Client: Which surface of the target does the binder cover?

Consultant: A patch of strands and neighbouring loops on an Fe2OG dioxygenase domain-containing protein from Emiliania huxleyi. Every structure and outcome here is computed, and none is measured.

Client: The target sequence is: MRAQPGDWGDPSSPLRVRCIELHSYSRGGGLLEAAHRDNGSVLTLSVLLSAPGREHAGGEFVTYAEGAPVLHAAQGRGDALLFHSERLHNVCTVTRGVRRALVVELWAQAENGSDRFK

The starting minibinder is: MRRLRRFPYPFEWEVEDGELRIYVEGGERFRLEETEDGWEIVPDADALESPEEYVEAIIEFVEAFRRFLAEAREEYPEEFPDRDPVLVLVRLR

Folding the sequences together gives this model.
Amino acid sequence: MRAQPGDWGDPSSPLRVRCIELHSYSRGGGLLEAAHRDNGSVLTLSVLLSAPGREHAGGEFVTYAEGAPVLHAAQGRGDALLFHSERLHNVCTVTRGVRRALVVELWAQAENGSDRFK
Amino acid sequence: MRRLRRFPYPFEWEVEDGELRIYVEGGERFRLEETEDGWEIVPDADALESPEEYVEAIIEFVEAFRRFLAEAREEYPEEFPDRDPVLVLVRLR
Repeated sequence: MRAQPGDWGDPSSPLRVRCIELHSYSRGGGLLEAAHRDNGSVLTLSVLLSAPGREHAGGEFVTYAEGAPVLHAAQGRGDALLFHSERLHNVCTVTRGVRRALVVELWAQAENGSDRFK
Repeated sequence: MRRLRRFPYPFEWEVEDGELRIYVEGGERFRLEETEDGWEIVPDADALESPEEYVEAIIEFVEAFRRFLAEAREEYPEEFPDRDPVLVLVRLR
């Protein structure tokens, strides 16, 4: 009775790419909008393209559990985090170098793939 | 750590600090390599020069994962809380 599918969507309805973005944050930059995908995306995949330590410092991906921040420092270059798009998240400020990430948002929208929101 | 093996991917999970973590072998499409840090998915496609091909393969994997999650929640409701998983680690190399 308590089992629920969660907000990962109806598995009988296929997901489609909503948008694909390449994010580059130099020193002082970061993702400041934890809710930048509150507009109906279902899943977000964030692939780190730069190597922590060698190519950038800072820039850790952050989610929140019970209001407390959780840093995902184990993500290396080529690693991806897959999470529910409306889950609160953040990226710590980049303190050195350039952090690059490929961000893909997926949604259940049935219409053909025009990006309606940017 | 537990497993559910009726999918093309051997999904495993654990609950740590109140967060459900799911680990996954990518199958033939994405090879899964065991490392000291856990499990990594290695794509069978060429590198990042063709991100559209990577994204399409990842979408197929994500759809299989969504079906796993829906079935796991129905079969193991006490082990799968009503919140979504916070981490799925996929290594693209």

Would E19D+R66N+A70F be expected to raise or lower binding?

Consultant: Lower it, most likely. The binder changes at strand position 19 and helix positions 66 and 70. Neither version has a reliable placement on the target, so contacts can't explain the loss.

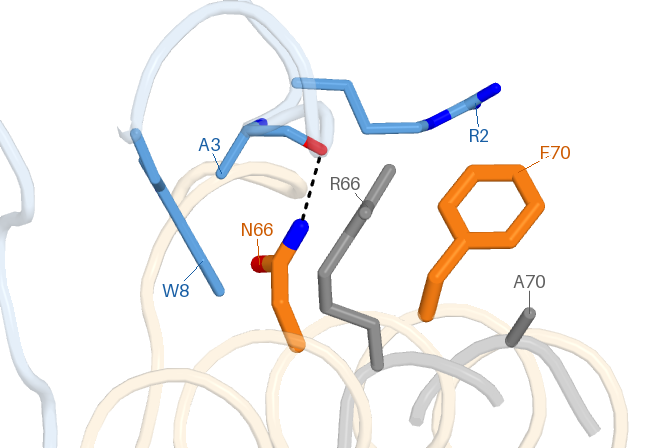
R66N and A70F near target Arg2, Ala3 and Trp8, with the old binder overlaid on the new pose; old side chains are gray, new ones orange and target residues blue. Each close-up shows one of several predicted models, with close polar atoms joined by dashes; the text goes by what most predictions agree on, which may be fewer bonds.

Client: Suppose someone swaps in R67Q+R73A+D84N. An upgrade?

Consultant: No, a predicted downgrade. The binder gives up two helix arginines and a loop charge, and its position remains uncertain.

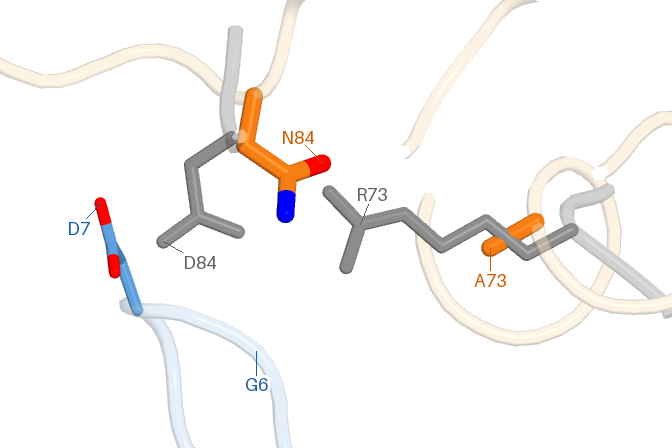
D84N and R73A near target Gly6 and Asp7, with the old binder overlaid.

Client: How does V62K+R73F+R91N change affinity?

Consultant: The prediction lowers it. The binder's helix trades a small hydrophobic residue for lysine and an arginine for phenylalanine, while a strand loses an arginine. No dependable pose shows which matters.

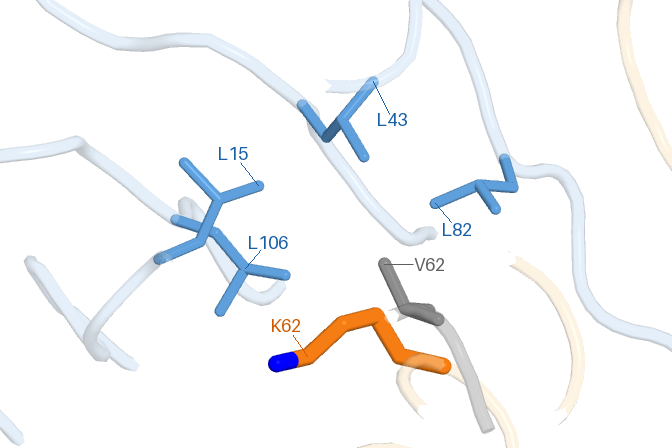
V62K with target Leu15, Leu43, Leu82 and Leu106.

Client: True or false: F30L+R66K+P77E would outperform the incumbent.

Consultant: False, it is expected to underperform. These strand, helix and loop mutations leave the binder's docking unresolved.

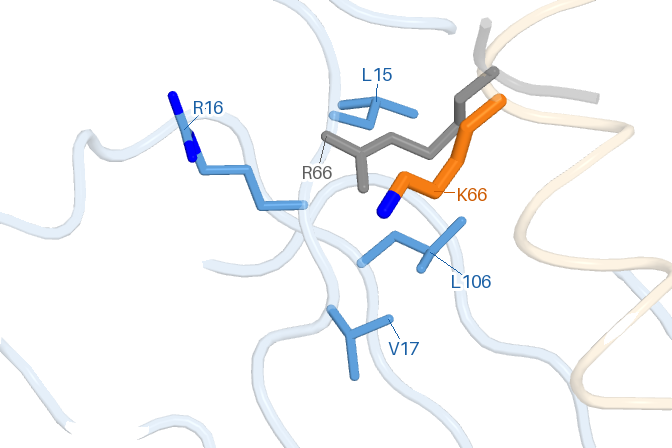
R66K near target Leu15, Arg16, Val17 and Leu106, with the old binder overlaid.

Client: Before I order E19L+R66K+R67D, does it hurt binding?

Consultant: Yes, predicted binding suffers. A binder strand loses an acid and the helix gains one, again without a trustworthy interface. The starting design remains the incumbent.

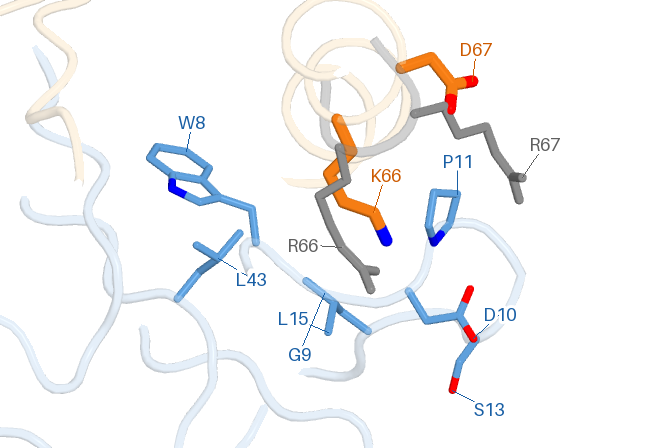
R66K and R67D with target Trp8, Asp10, Pro11 and Ser13.

Client: What's the effect of V42E+P43F+P51L?

Consultant: Positive, and strongly so in the prediction. A credible pose appears, with the binder's helix residue Leu51 against target Leu49 and Leu102. Leucine suits that greasy patch, while the binder's Glu42 and Phe43, on a strand, make no lasting target contact. Replacing prolines may also steady the fold, but no mutation is tested alone. All three carry forward.

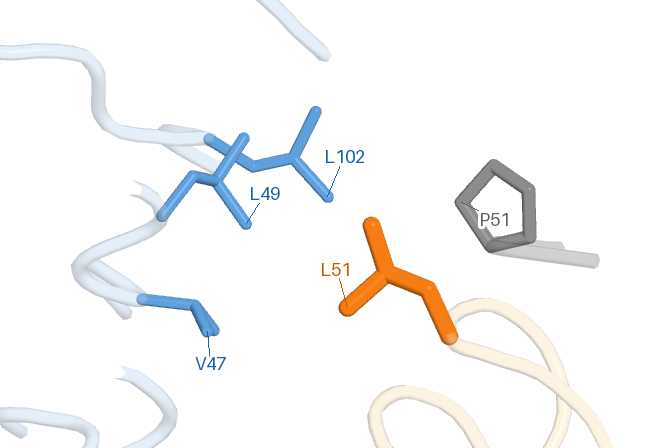
P51L with target Val47, Leu49 and Leu102.

Client: Should I58W+E74Y+V88E raise or lower binding?

Consultant: Lower it sharply, by prediction, and the pose becomes unreliable. In the incumbent, helix residue Ile58 rests on target Leu45, while Glu74 has no regular partner. Binder Val88 meets target Trp8 and Leu82 and pairs its backbone with Leu82. Tryptophan may be too bulky at 58, and glutamate at 88 would put charge into a hydrophobic site.

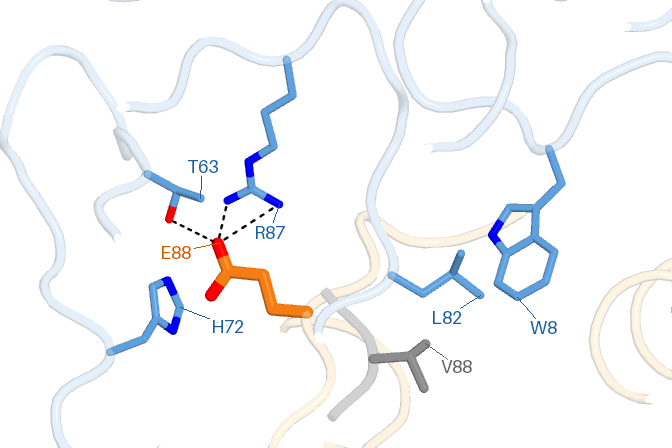
V88E with target Trp8, His72, Leu82 and Arg87.

Client: Would I59F+R91Y+L92M be an upgrade?

Consultant: No, a modelled downgrade. In the binder's helix, Phe59 keeps isoleucine's contact with target Leu106 and adds Val17. On its strand, Met92 keeps the backbone bond to target Asp79 but loses Gly78. Binder Arg91 has a salt bridge to that aspartate and a hydrogen bond to the target's Ala74 backbone, whereas tyrosine only grazes Asp79. Those polar losses may outweigh the added packing.

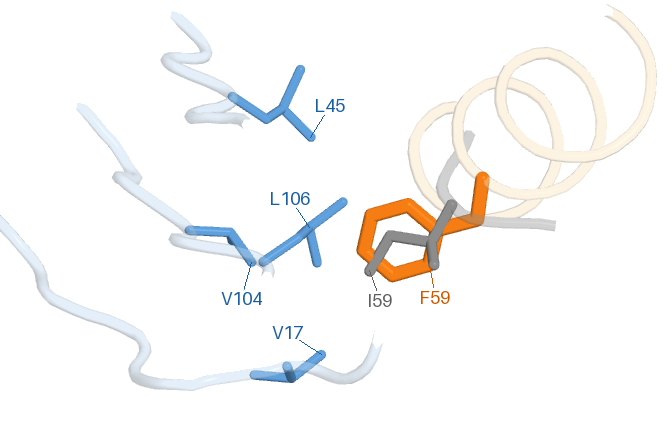
I59F with target Val17, Leu45, Val104 and Leu106.

Client: What does L20I+G27E+I41V do to affinity?

Consultant: It raises predicted affinity greatly. None of these binder strand positions holds a target contact, before or after. Elsewhere, binder Ile58 and Phe61 gain target Leu82, and binder Phe65 gains target Trp8, though some contacts with the target's N-terminal loop go. The mutations may reseat the helix indirectly, but that is inference. This becomes the incumbent.

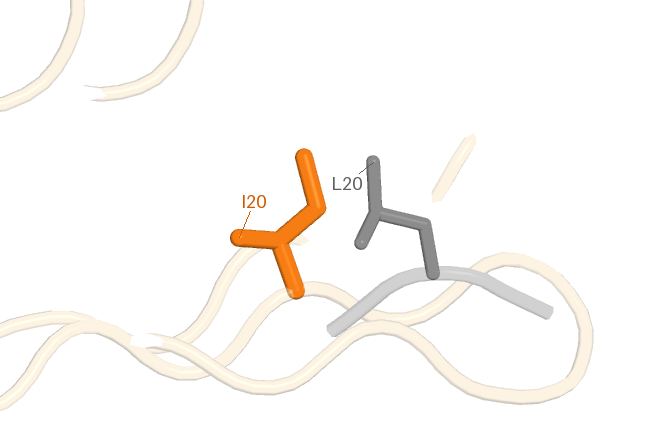
L20I, with the old binder overlaid and no target residue close enough to draw.

Client: True or false: R66P+R67A+V86A would beat the incumbent.

Consultant: False, it is predicted to fall far behind. Binder Arg66 hydrogen-bonds to the target backbone at Trp8, Asp10 and Ser13 and lies against Trp8, Pro11 and Leu15. Proline only touches target Gly9 and Leu15, cannot donate those bonds, and may distort the helix. Binder position 67 skims target Pro11 either way, and loop position 86 trades packing for a backbone bond with target Arg87. The pose also shifts.

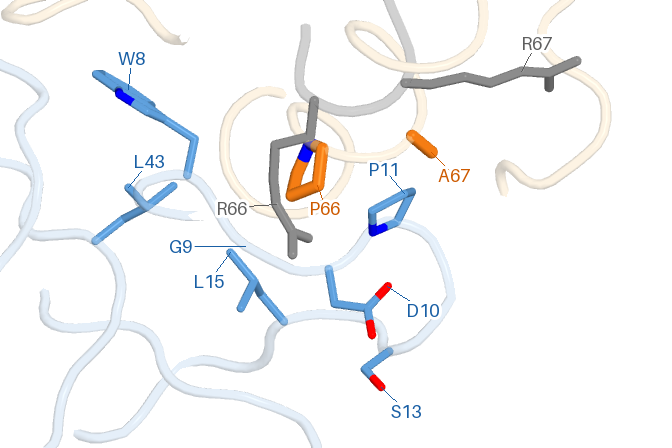
R66P and R67A with target Trp8, Asp10, Ser13 and Leu15.

Client: Does R66K+E79D+V90P hurt binding?

Consultant: Yes, modelled binding suffers, and the binder moves. Its Lys66 keeps the bonds to target Asp10 and Ser13 but loses the one to Trp8. Binder Val90 pairs its backbone with target Ala80, whereas proline, lacking an amide hydrogen, only brushes it. Either loss could matter. Binder loop position 79 stays out of contact.

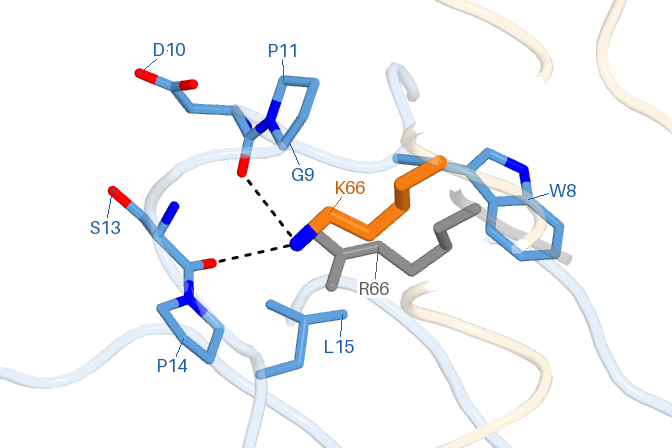
R66K with target Trp8, Asp10, Pro11 and Ser13.

Client: And the effect of L4P+Y54P+L92R?

Consultant: Negative, with a large predicted drop. Binder Tyr54 lies on target Val47 and hydrogen-bonds to the Gly78 backbone. Proline does neither and may disturb the helix. Binder Arg92 still touches target Gly78, but loses leucine's backbone bond to Asp79 and approaches target Arg77, which probably repels it. Binder loop position 4 stays off the interface.

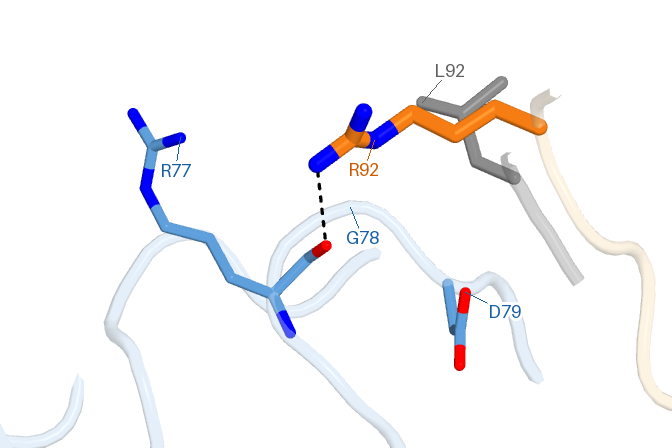
L92R with target Arg77, Gly78 and Asp79.

Client: Would R2E+Y9E+E28L be expected to raise or lower binding?

Consultant: Lower it, most likely. These binder loop and strand positions have no persistent target contact in either version, so contacts don't explain the result.

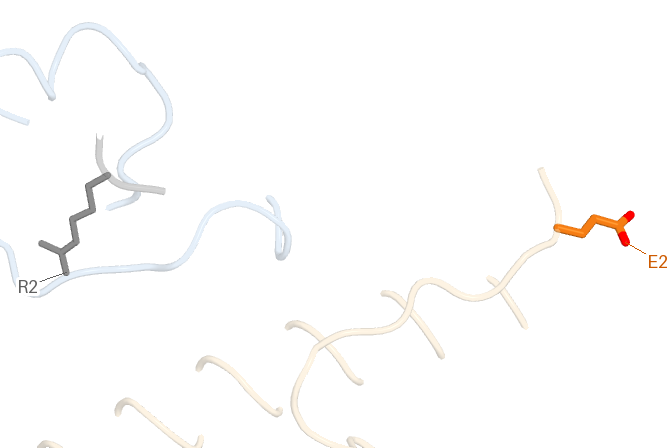
R2E, with the old binder overlaid and no target residue close enough to draw.

Client: Suppose I swap in L51A+E63P+V88A. An upgrade?

Consultant: No, a severe predicted downgrade, with a displaced pose. Binder Ala51 no longer reaches target Leu49 and Leu102, and binder Pro63 loses glutamate's bond to the target's Leu15 backbone. Binder Ala88 gives up target Trp8 and the pairing with Leu82, just skimming Ala80 and Leu81. Alanine seems too small for these hydrophobic sites, though the helix proline may share the blame.

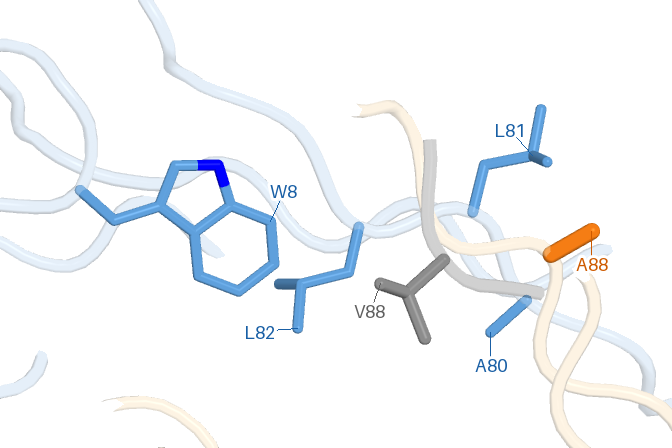
V88A with target Trp8, Ala80, Leu81 and Leu82.

Client: How does R66Q+E74I+L89Y change affinity?

Consultant: It probably lowers it, going by the prediction. On the binder's strand, Tyr89 turns leucine's glancing contacts into a hydrogen bond with target His72 and packing against Gln75 and Leu81. Binder position 74 remains uninvolved. But binder Gln66 keeps only the bond to target Trp8 and the contact with Pro11. As with lysine and proline, it seems unable to match arginine's reach and multiple donors.

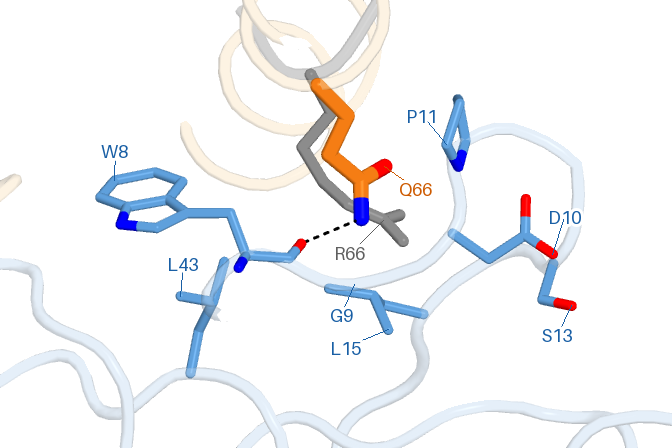
R66Q with target Trp8, Asp10, Pro11 and Ser13.

Client: True or false: I58L+L89E+R91H would outperform the incumbent.

Consultant: False, it is computed to underperform. Binder Leu58 keeps target Leu45 but loses Leu82, and binder Glu89 settles against target Leu81. Binder His91 hydrogen-bonds to target Asp79, without arginine's salt bridge or its bond to Ala74. Like tyrosine, histidine may be a poor substitute for a long cation here.

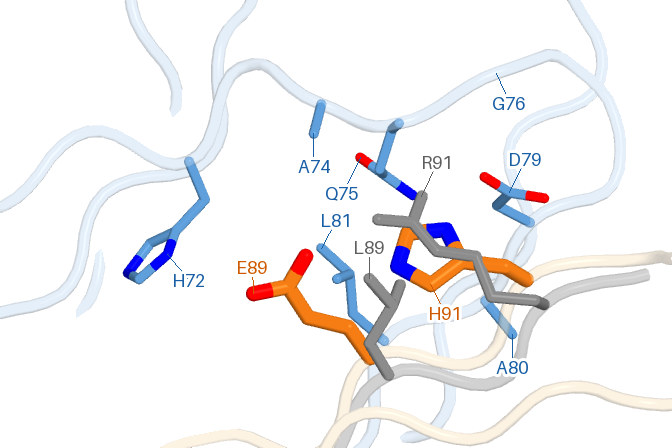
R91H and L89E with target His72, Ala74, Asp79 and Leu81.

Client: Which design comes out best?

Consultant: The one carrying V42E+P43F+P51L and L20I+G27E+I41V, predicted to bind far better than the start: MRRLRRFPYPFEWEVEDGEIRIYVEGEERFRLEETEDGWEVEFDADALESLEEYVEAIIEFVEAFRRFLAEAREEYPEEFPDRDPVLVLVRLR

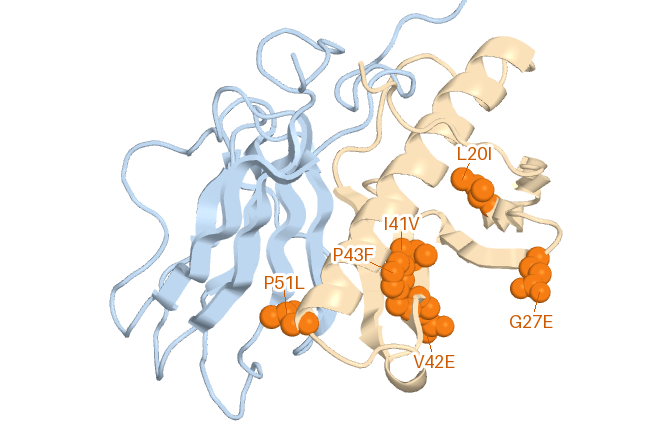
The final complex, with the target pale blue, the binder pale orange and side chains that differ from the start as orange spheres.

Client: So what does this target want?

Consultant: The predictions favor a hydrophobic helix face beside a pairing strand. On the binder's helix, that means Leu51 against target Leu49 and Leu102, Tyr54 against Val47, and Ile58, Ile59, Phe61 and Val62 over the target's Leu43, Leu45, Leu82 and Leu106. On the binder's strand, Val88 and Val90 pair with target Leu82 and Ala80. Target Trp8 is surrounded by binder Phe65, Arg66, Asp84, Pro85 and Val88.

They also favor binder arginines at 66, for the target's N-terminal loop backbone, and at 91, for target Asp79. They disfavor prolines in the contacting helix or strand, shrinking binder Leu51 or Val88, extra bulk at 58, charge at 88, and a cation near target Arg77. Positions away from the interface can matter too, and because the mutations come in groups, each single-residue preference remains an inference.